# Mutating a minibinder against a bS18 alanine N-acetyltransferase

The target is [ribosomal protein bS18]-alanine N-acetyltransferase from Betaproteobacteria.

Target sequence, possibly a single domain: MNAVLQPRPGRRPMTVGDLDAVVAIEQRAYSHPWSRGNFTDSLAAAYLAELWFDENGSEVLGYLVAMAGVDELHLLNITVAPEHQGRGLGRQMMASLREHALAQGAATLWLEVRASNQRAQALYRGLGYTQVGLRRGYYPALQRREDAVVMSLALGPAAEAGGLHAVD

Starting binder: MRELFEKASPEDRKAVLEAMREVLELYHAKKSGSITLTLGGETFTFNIANKEEAREVFHVLLEFRRMV

A model of the two together, with the target as the first chain:
């Protein structure tokens, strides 16, 4: 008997049929959640949309949405259901994102994160992301809008050269 | 620019998304061209002659998308 094995979550492309579960999680996870329309638009545009689920296939654990750019992949949403946070799933999902970016030949991964979200920023830095900018007032918040930290990860030969193109 | 997006409509969001798709189509087809976008009654024209211009235009459109 395997007494202390962590279940391996499944993953697959998100479909329209998943959106009831996805929107329910999104609404629990954020004060300013994406709308159902944001998800349907993403699927209609054929963005990378990946669903993560438990070993039995009965519960959605998280999801990510990313958009291809010119030689880039832009993470638009990455969410672990609140009940399942703190179990390393976010790191696994970021690894999947990186695998997708490499498979597409992207030179750079991009993301934005709330300036106050130190936990996510620490995770991204541990994965090799670096801050490359700040977007003032990007996120909604109670009294004043909150800044977004812009981070990127160089992939392939640019990363091996040790140089990143400076964003001036 | 903020004032343009304070009055943004669902049509404005769709227009930005379509412009972004058009940039990627030009890039993948390795063609030059122009992208025209109308937001809040204002028209923007972006010319794309190479990959670097396609990337720059895409980033401008991404900023617009984030505001709608």
């Amino acid at each position: 008997m395997n007494a202390v094995l962590q279940p391996r979550p499944g993953r697959r492309p998100m479909t329209v049929g998943d959106l009831d579960a996805v929107v329910a999680i999104e609404q629990r996870a954020y004060s300013h959640p994406w709308s159902r329309g944001n998800f349907t638009d993403s699927l209609a545009a054929a963005y990378l949309a990946e669903l993560w689920f438990d070993e039995n296939g009965s519960e959605v654990l998280g999801y990510l949405v990313a958009m291809a750019g010119v030689d880039e992949l832009h993470l638009l949403n990455i969410t672990v259901a609140p009940e399942h946070q703190g179990r390393g799933l976010g790191r696994q999902m970021m690894a999947s994102l990186r695998e997708h970016a490499l498979a597409q030949g992207a030179a750079t991964l991009w993301l934005e994160v709330r300036a106050s979200n130190q936990r996510a920023q620490a995770l991204y830095r541990g994965l090799g992301y670096t801050q490359v900018g700040l977007r003032r007032g990007y996120y909604p918040a109670l009294q004043r809008r909150e800044d977004a930290v812009v981070m990127s990860l160089a992939l392939g030969p640019a990363a091996e050269a040790g140089g990143l193109h400076a964003v001036d | 620019m903020r004032e343009l997006f304070e009055k943004a409509s669902p049509e404005d969001r769709k227009a930005v998304l379509e412009a972004m798709r058009e940039v990627l189509e030009l890039y993948h087809a390795k063609k030059s061209g122009s992208i025209t976008l109308t937001l809040g009654g204002e028209t923007f024209t972006f010319n794309i002659a190479n990959k670097e211009e396609a990337r720059e235009v895409f980033h401008v459109l991404l900023e617009f998308r984030r505001m709608v």

Both the structures and the effect of each mutation come from computed predictions of the interface, not from measurements.

## Step 1: L17I/E22Q

L17I/E22Q strengthens the modelled interaction and becomes the running best. In the binder's second helix, Leu17 only grazes target Tyr47, whereas Ile17 rests against target Asp41. Binder Arg13 also settles against the target's Asn38 and Asp41. Position 22 has no steady contact either way, so Ile17 is the likelier contributor, though it is not tested alone.

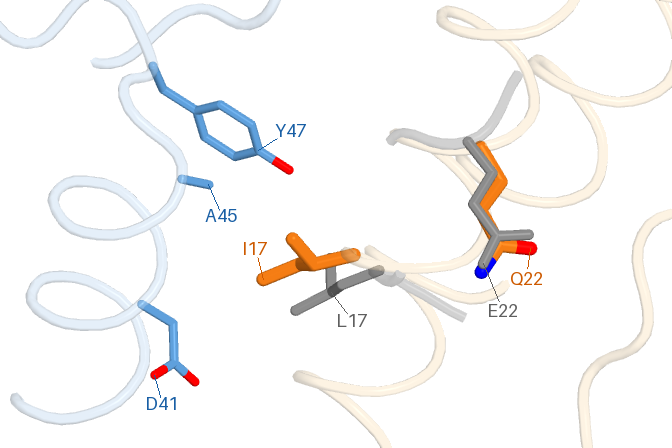
L17I/E22Q beside target Asp41, Ala45 and Tyr47, with old side chains gray, new ones orange and target residues blue. Dashes in these pictures mark polar contacts in a single prediction; the text goes by what most predictions agree on, which may be fewer bonds.

## Step 2: R2D/R55K

With R2D/R55K, the modelled interaction gets much weaker, and the pair is dropped. In the first helix, Asp2 loses the contact Arg2 makes with target Arg145. In the third, Lys55 still touches target Val70 but, unlike arginine, no longer lies against Glu72. The salt bridge from binder Lys14 to target Asp41 also goes. Either mutation could be responsible.

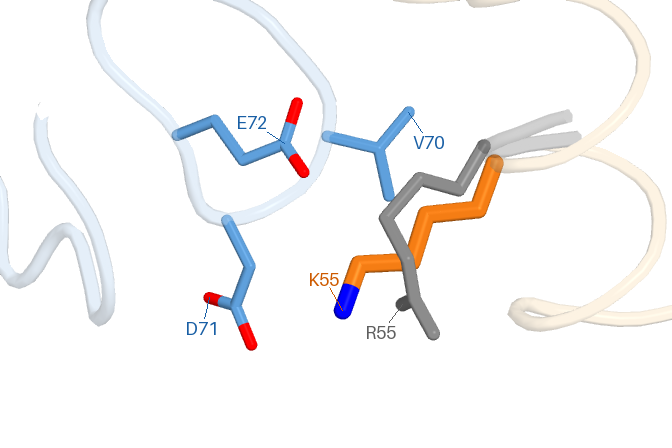
R55K with target Val70, Asp71 and Glu72.

## Step 3: T43E

T43E leaves the modelled interaction about the same, so the running best keeps Thr43. Neither side chain makes steady contact with the target from this spot on the binder's second strand, which probably explains why the added charge matters little.

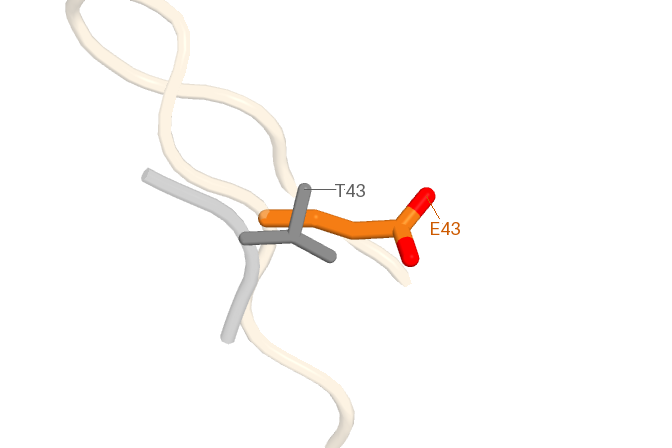
T43E, with no target residue close enough to draw.

## Step 4: H59N

The modelled interaction weakens with H59N, which is not kept. His59, in the third helix, hydrogen bonds to target Glu72 and nestles against target His74 and Trp110. Asparagine merely brushes Glu72. Its shorter amide apparently cannot replace a ring that supplies both a polar bond and a flat surface for aromatic neighbours.

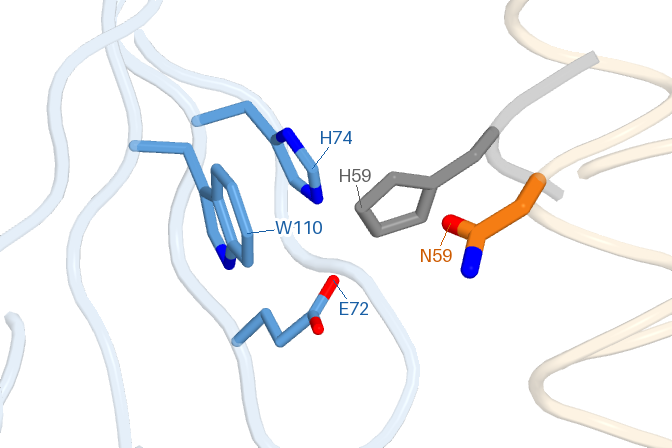
H59N with target Glu72, His74 and Trp110.

## Step 5: R13Q/Y27F

R13Q/Y27F makes the modelled interaction much weaker and is discarded. In the second helix, Gln13 loses arginine's salt bridge to target Asp41 and its contacts with Gly37 and Asn38. Phe27 stays against target Val70 but lacks the hydroxyl that hydrogen bonds to Asp71. The binder also shifts on the target, and both polar losses may contribute.

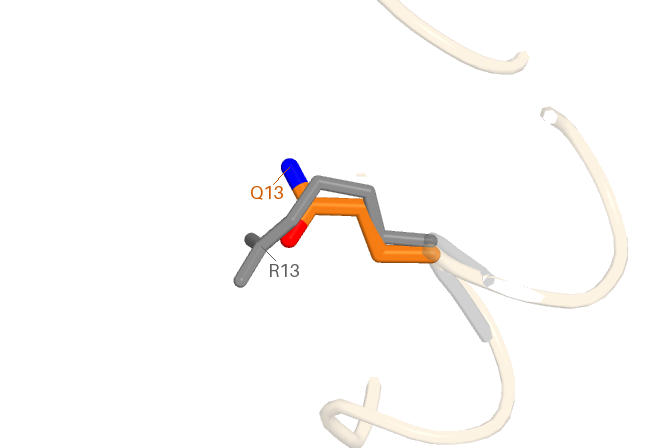
R13Q, with the old binder laid onto the new pose and no target residue close enough to draw.

## Step 6: P10I

P10I gives a weaker modelled interaction, so proline stays. Pro10, early in the second helix, only skims target Asp41, and isoleucine finds no steady partner. Farther away, binder Arg65 loses its hydrogen bonds to target Asn38 and Ser42. The local contacts explain little, though proline may help shape the start of the helix.

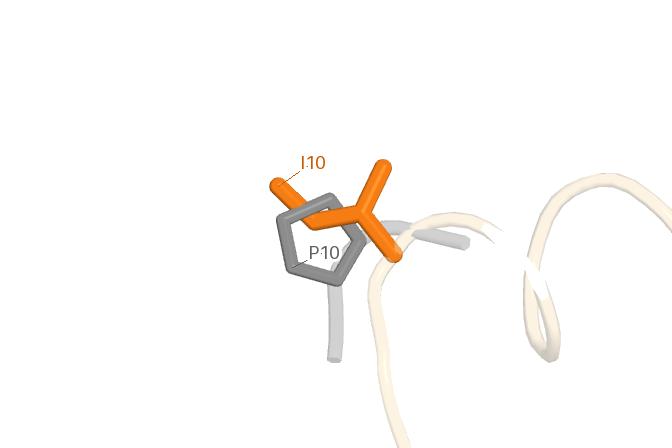
P10I, with no target residue near enough to show.

## Step 7: R55K/R65Q

Under R55K/R65Q the modelled interaction gets weaker, and the running best stands. Lys55 again gives up the contact with target Glu72. Also in the third helix, Gln65 trades arginine's hydrogen bonds to target Asn38 and Ser42 for bonding to Tyr47. New contacts, including binder Leu61 against target Met67, seem not to repay the losses.

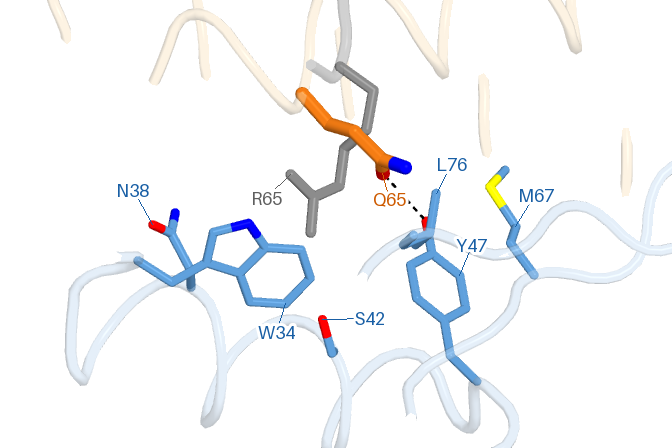
R65Q with target Trp34, Asn38, Ser42, Tyr47, Met67 and Leu76.

## Step 8: I17Y

I17Y weakens the modelled interaction and is set aside. Tyrosine touches target Asp41 just as isoleucine does, but binder Arg13 loses contact with target Asn38, and binder Arg2 with target Arg145. The bulky ring may disturb how the neighbouring side chains sit.

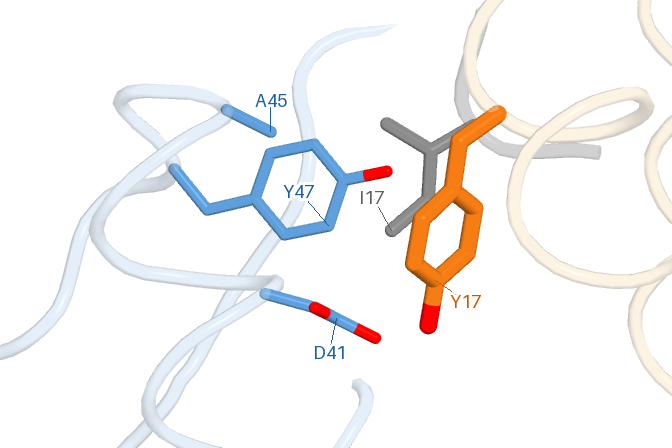
I17Y with target Asp41, Ala45 and Tyr47.

## Step 9: F58S/H59R

The modelled interaction is weaker with F58S/H59R, so neither is carried forward. In the third helix, Phe58 covers target Met67 and Gly69, while the small serine keeps only Gly69. Arg59 forms a salt bridge with target Glu72 but leaves His74 and Trp110, and the binder moves. A new charge pair appears to be a poor exchange for the fit of these rings.

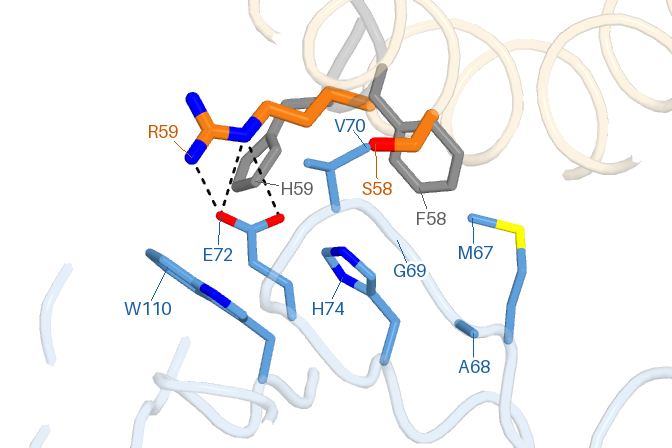
F58S/H59R with target residues including Met67, Gly69, Glu72, His74 and Trp110.

## Step 10: R2E/F58Y

R2E/F58Y leaves the modelled interaction far weaker and is rejected. The binder can no longer be placed reliably, so there are no new contacts to compare. A hydroxyl may fit badly where Phe58 meets target Met67 and Gly69, but its effect cannot be separated from the charge reversal at position 2.

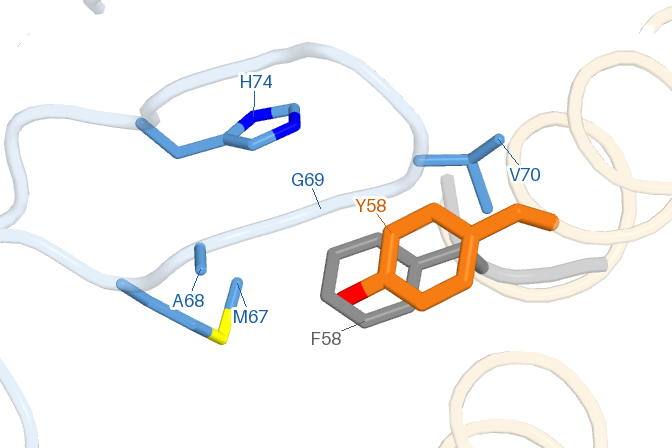
F58Y with target Met67, Ala68, Gly69, Val70 and His74.

## Step 11: R13Q

On its own, R13Q weakens the modelled interaction, and Arg13 stays. Glutamine holds none of arginine's contacts with target Gly37, Asn38 and Asp41. The pose changes, and binder Lys14 loses its own salt bridge to Asp41. The drop is smaller than in step 5, suggesting that removing the Tyr27 hydroxyl adds a cost there.

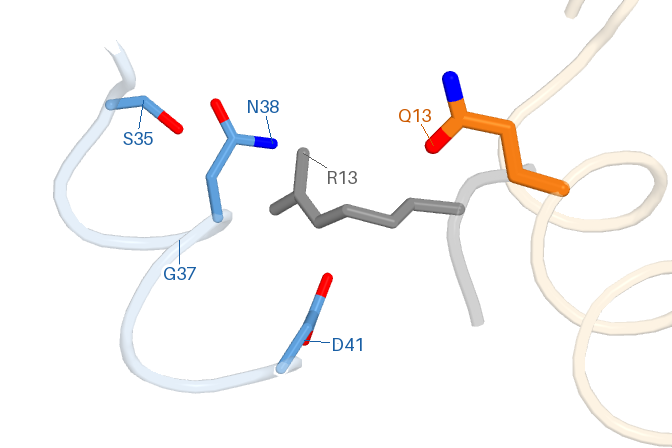
R13Q with target Ser35, Gly37, Asn38 and Asp41.

## Step 12: I17L/V60K

I17L/V60K produces a weaker modelled interaction and is not adopted. The restored Leu17 leaves target Asp41 for a glancing contact with Tyr47, and binder Arg13 loses the close fit it gains in step 1. This supports a role for isoleucine, although Lys60, which like valine has no steady target contact, could affect the binder's own fold.

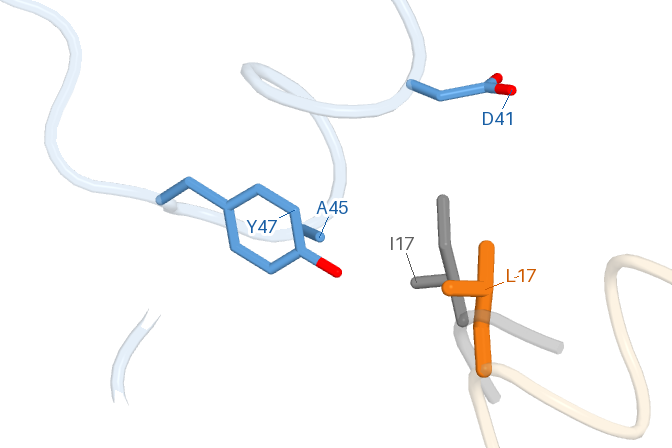
I17L with target Asp41, Ala45 and Tyr47.

## Step 13: R13K

With R13K the modelled interaction gets weaker, leaving the running best unchanged. Lysine keeps the positive charge, yet it hardly reaches target Asn38 and forms no salt bridge with Asp41. Together with step 11, this suggests that the site needs arginine's reach and broad guanidinium group, beyond charge alone.

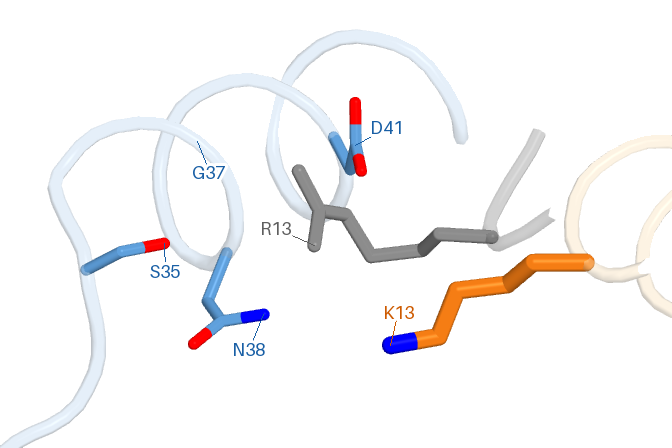
R13K with target Ser35, Gly37, Asn38 and Asp41.

## Step 14: S9T/E63D

The modelled interaction gets stronger with S9T/E63D, the new running best. Loop position 9 has no steady target contact before or after. In the third helix, the shorter Asp63 preserves glutamate's salt bridge to target Arg135. Binder Arg65 gains a hydrogen bond to target Tyr47, while binder Arg66 loses its bond to target Tyr138. These exchanges do not clearly explain the gain or single out either mutation.

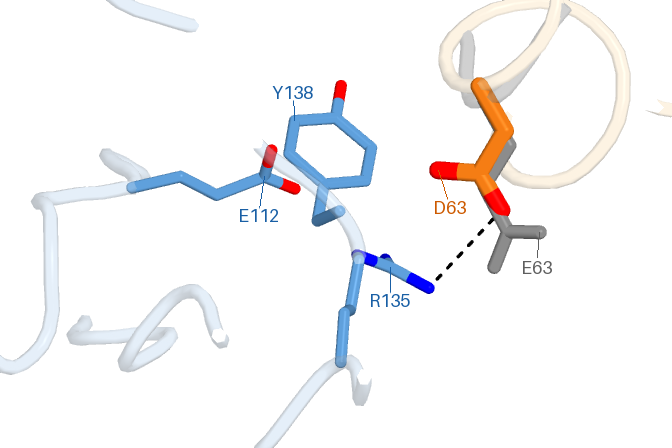
E63D with target Glu112, Arg135 and Tyr138.

## Step 15: R2D

R2D alone leaves the modelled interaction essentially unchanged and is not kept. Arg2 hydrogen bonds to the backbone of target Gly137 but sits against the like-charged Arg145, while Asp2 has no steady contact. Losing a bond and a repulsion may cancel out. This points toward R55K as the trouble in step 2, although the background now differs.

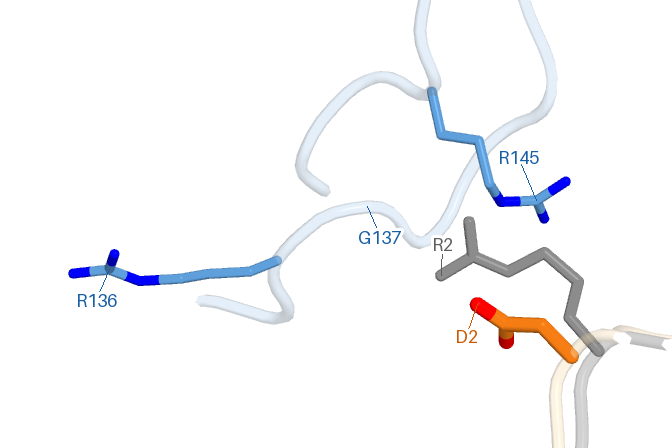
R2D with target Arg136, Gly137 and Arg145.

## Step 16: M20L

M20L makes the modelled interaction stronger and joins the running best. From the second helix, both side chains lie against target Met67, and with leucine, binder Phe58 also reaches target His74. The branched, less flexible leucine may help organize this hydrophobic patch.

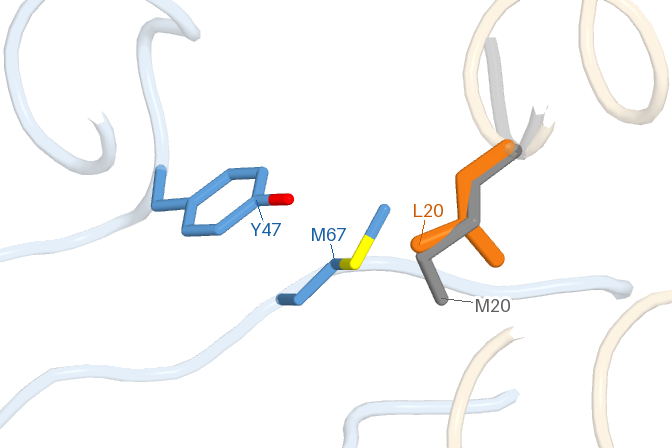
M20L with target Tyr47 and Met67.

## Step 17: A54V/D63H

After A54V/D63H the modelled interaction is much weaker, and both are discarded. In the third helix, Val54 meets target Val70 more fully than alanine does, but His63 loses the salt bridge to target Arg135. The binder shifts, and its Arg13 no longer lies against target Asn38 and Asp41. Losing the acid is a plausible cause, though crowding by valine could contribute.

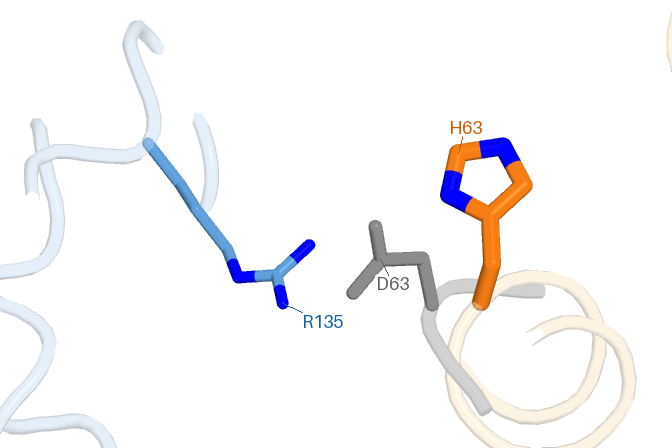
D63H with target Arg135.

## The final design

The overall best is the design from step 16, carrying S9T/L17I/M20L/E22Q/E63D. Its modelled interaction is much stronger than the starting binder's, and its interface is predicted with confidence.

Final binder: MRELFEKATPEDRKAVIEALRQVLELYHAKKSGSITLTLGGETFTFNIANKEEAREVFHVLLDFRRMV

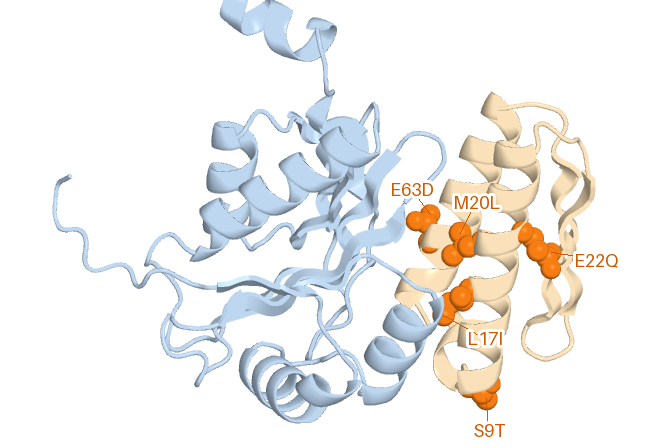
The whole final complex, with the target pale blue, the binder pale orange and side chains that differ from the start as orange spheres.

## What this target wants from a binder

Near the target's Asn38 and Asp41, the predictions favor arginine at binder position 13, supported by Lys14, a compact Ile17 and hydrogen bonds from Arg65. Over the target's Met67, Gly69 and Val70, they favor a hydrophobic surface built from Leu20, Leu24, Tyr27 and Phe58. Binder His59 suits the spot where target Glu72, His74 and Trp110 meet.

Complementary charges complete the predicted interface: binder Lys51, Arg55 and Arg66 pair with target Asp71, Glu72 and Glu112, respectively, and an acid at binder position 63 pairs with target Arg135. Binder positions 2 and 43 each tolerate the acidic residue tried there alone.

The predictions argue against glutamine or lysine at binder position 13, tyrosine at 17, asparagine at 59 and isoleucine at 10. Replacing Tyr27, Arg55, Phe58, Arg65 or the acid at 63 also looks unfavorable, though that evidence comes only from paired mutations.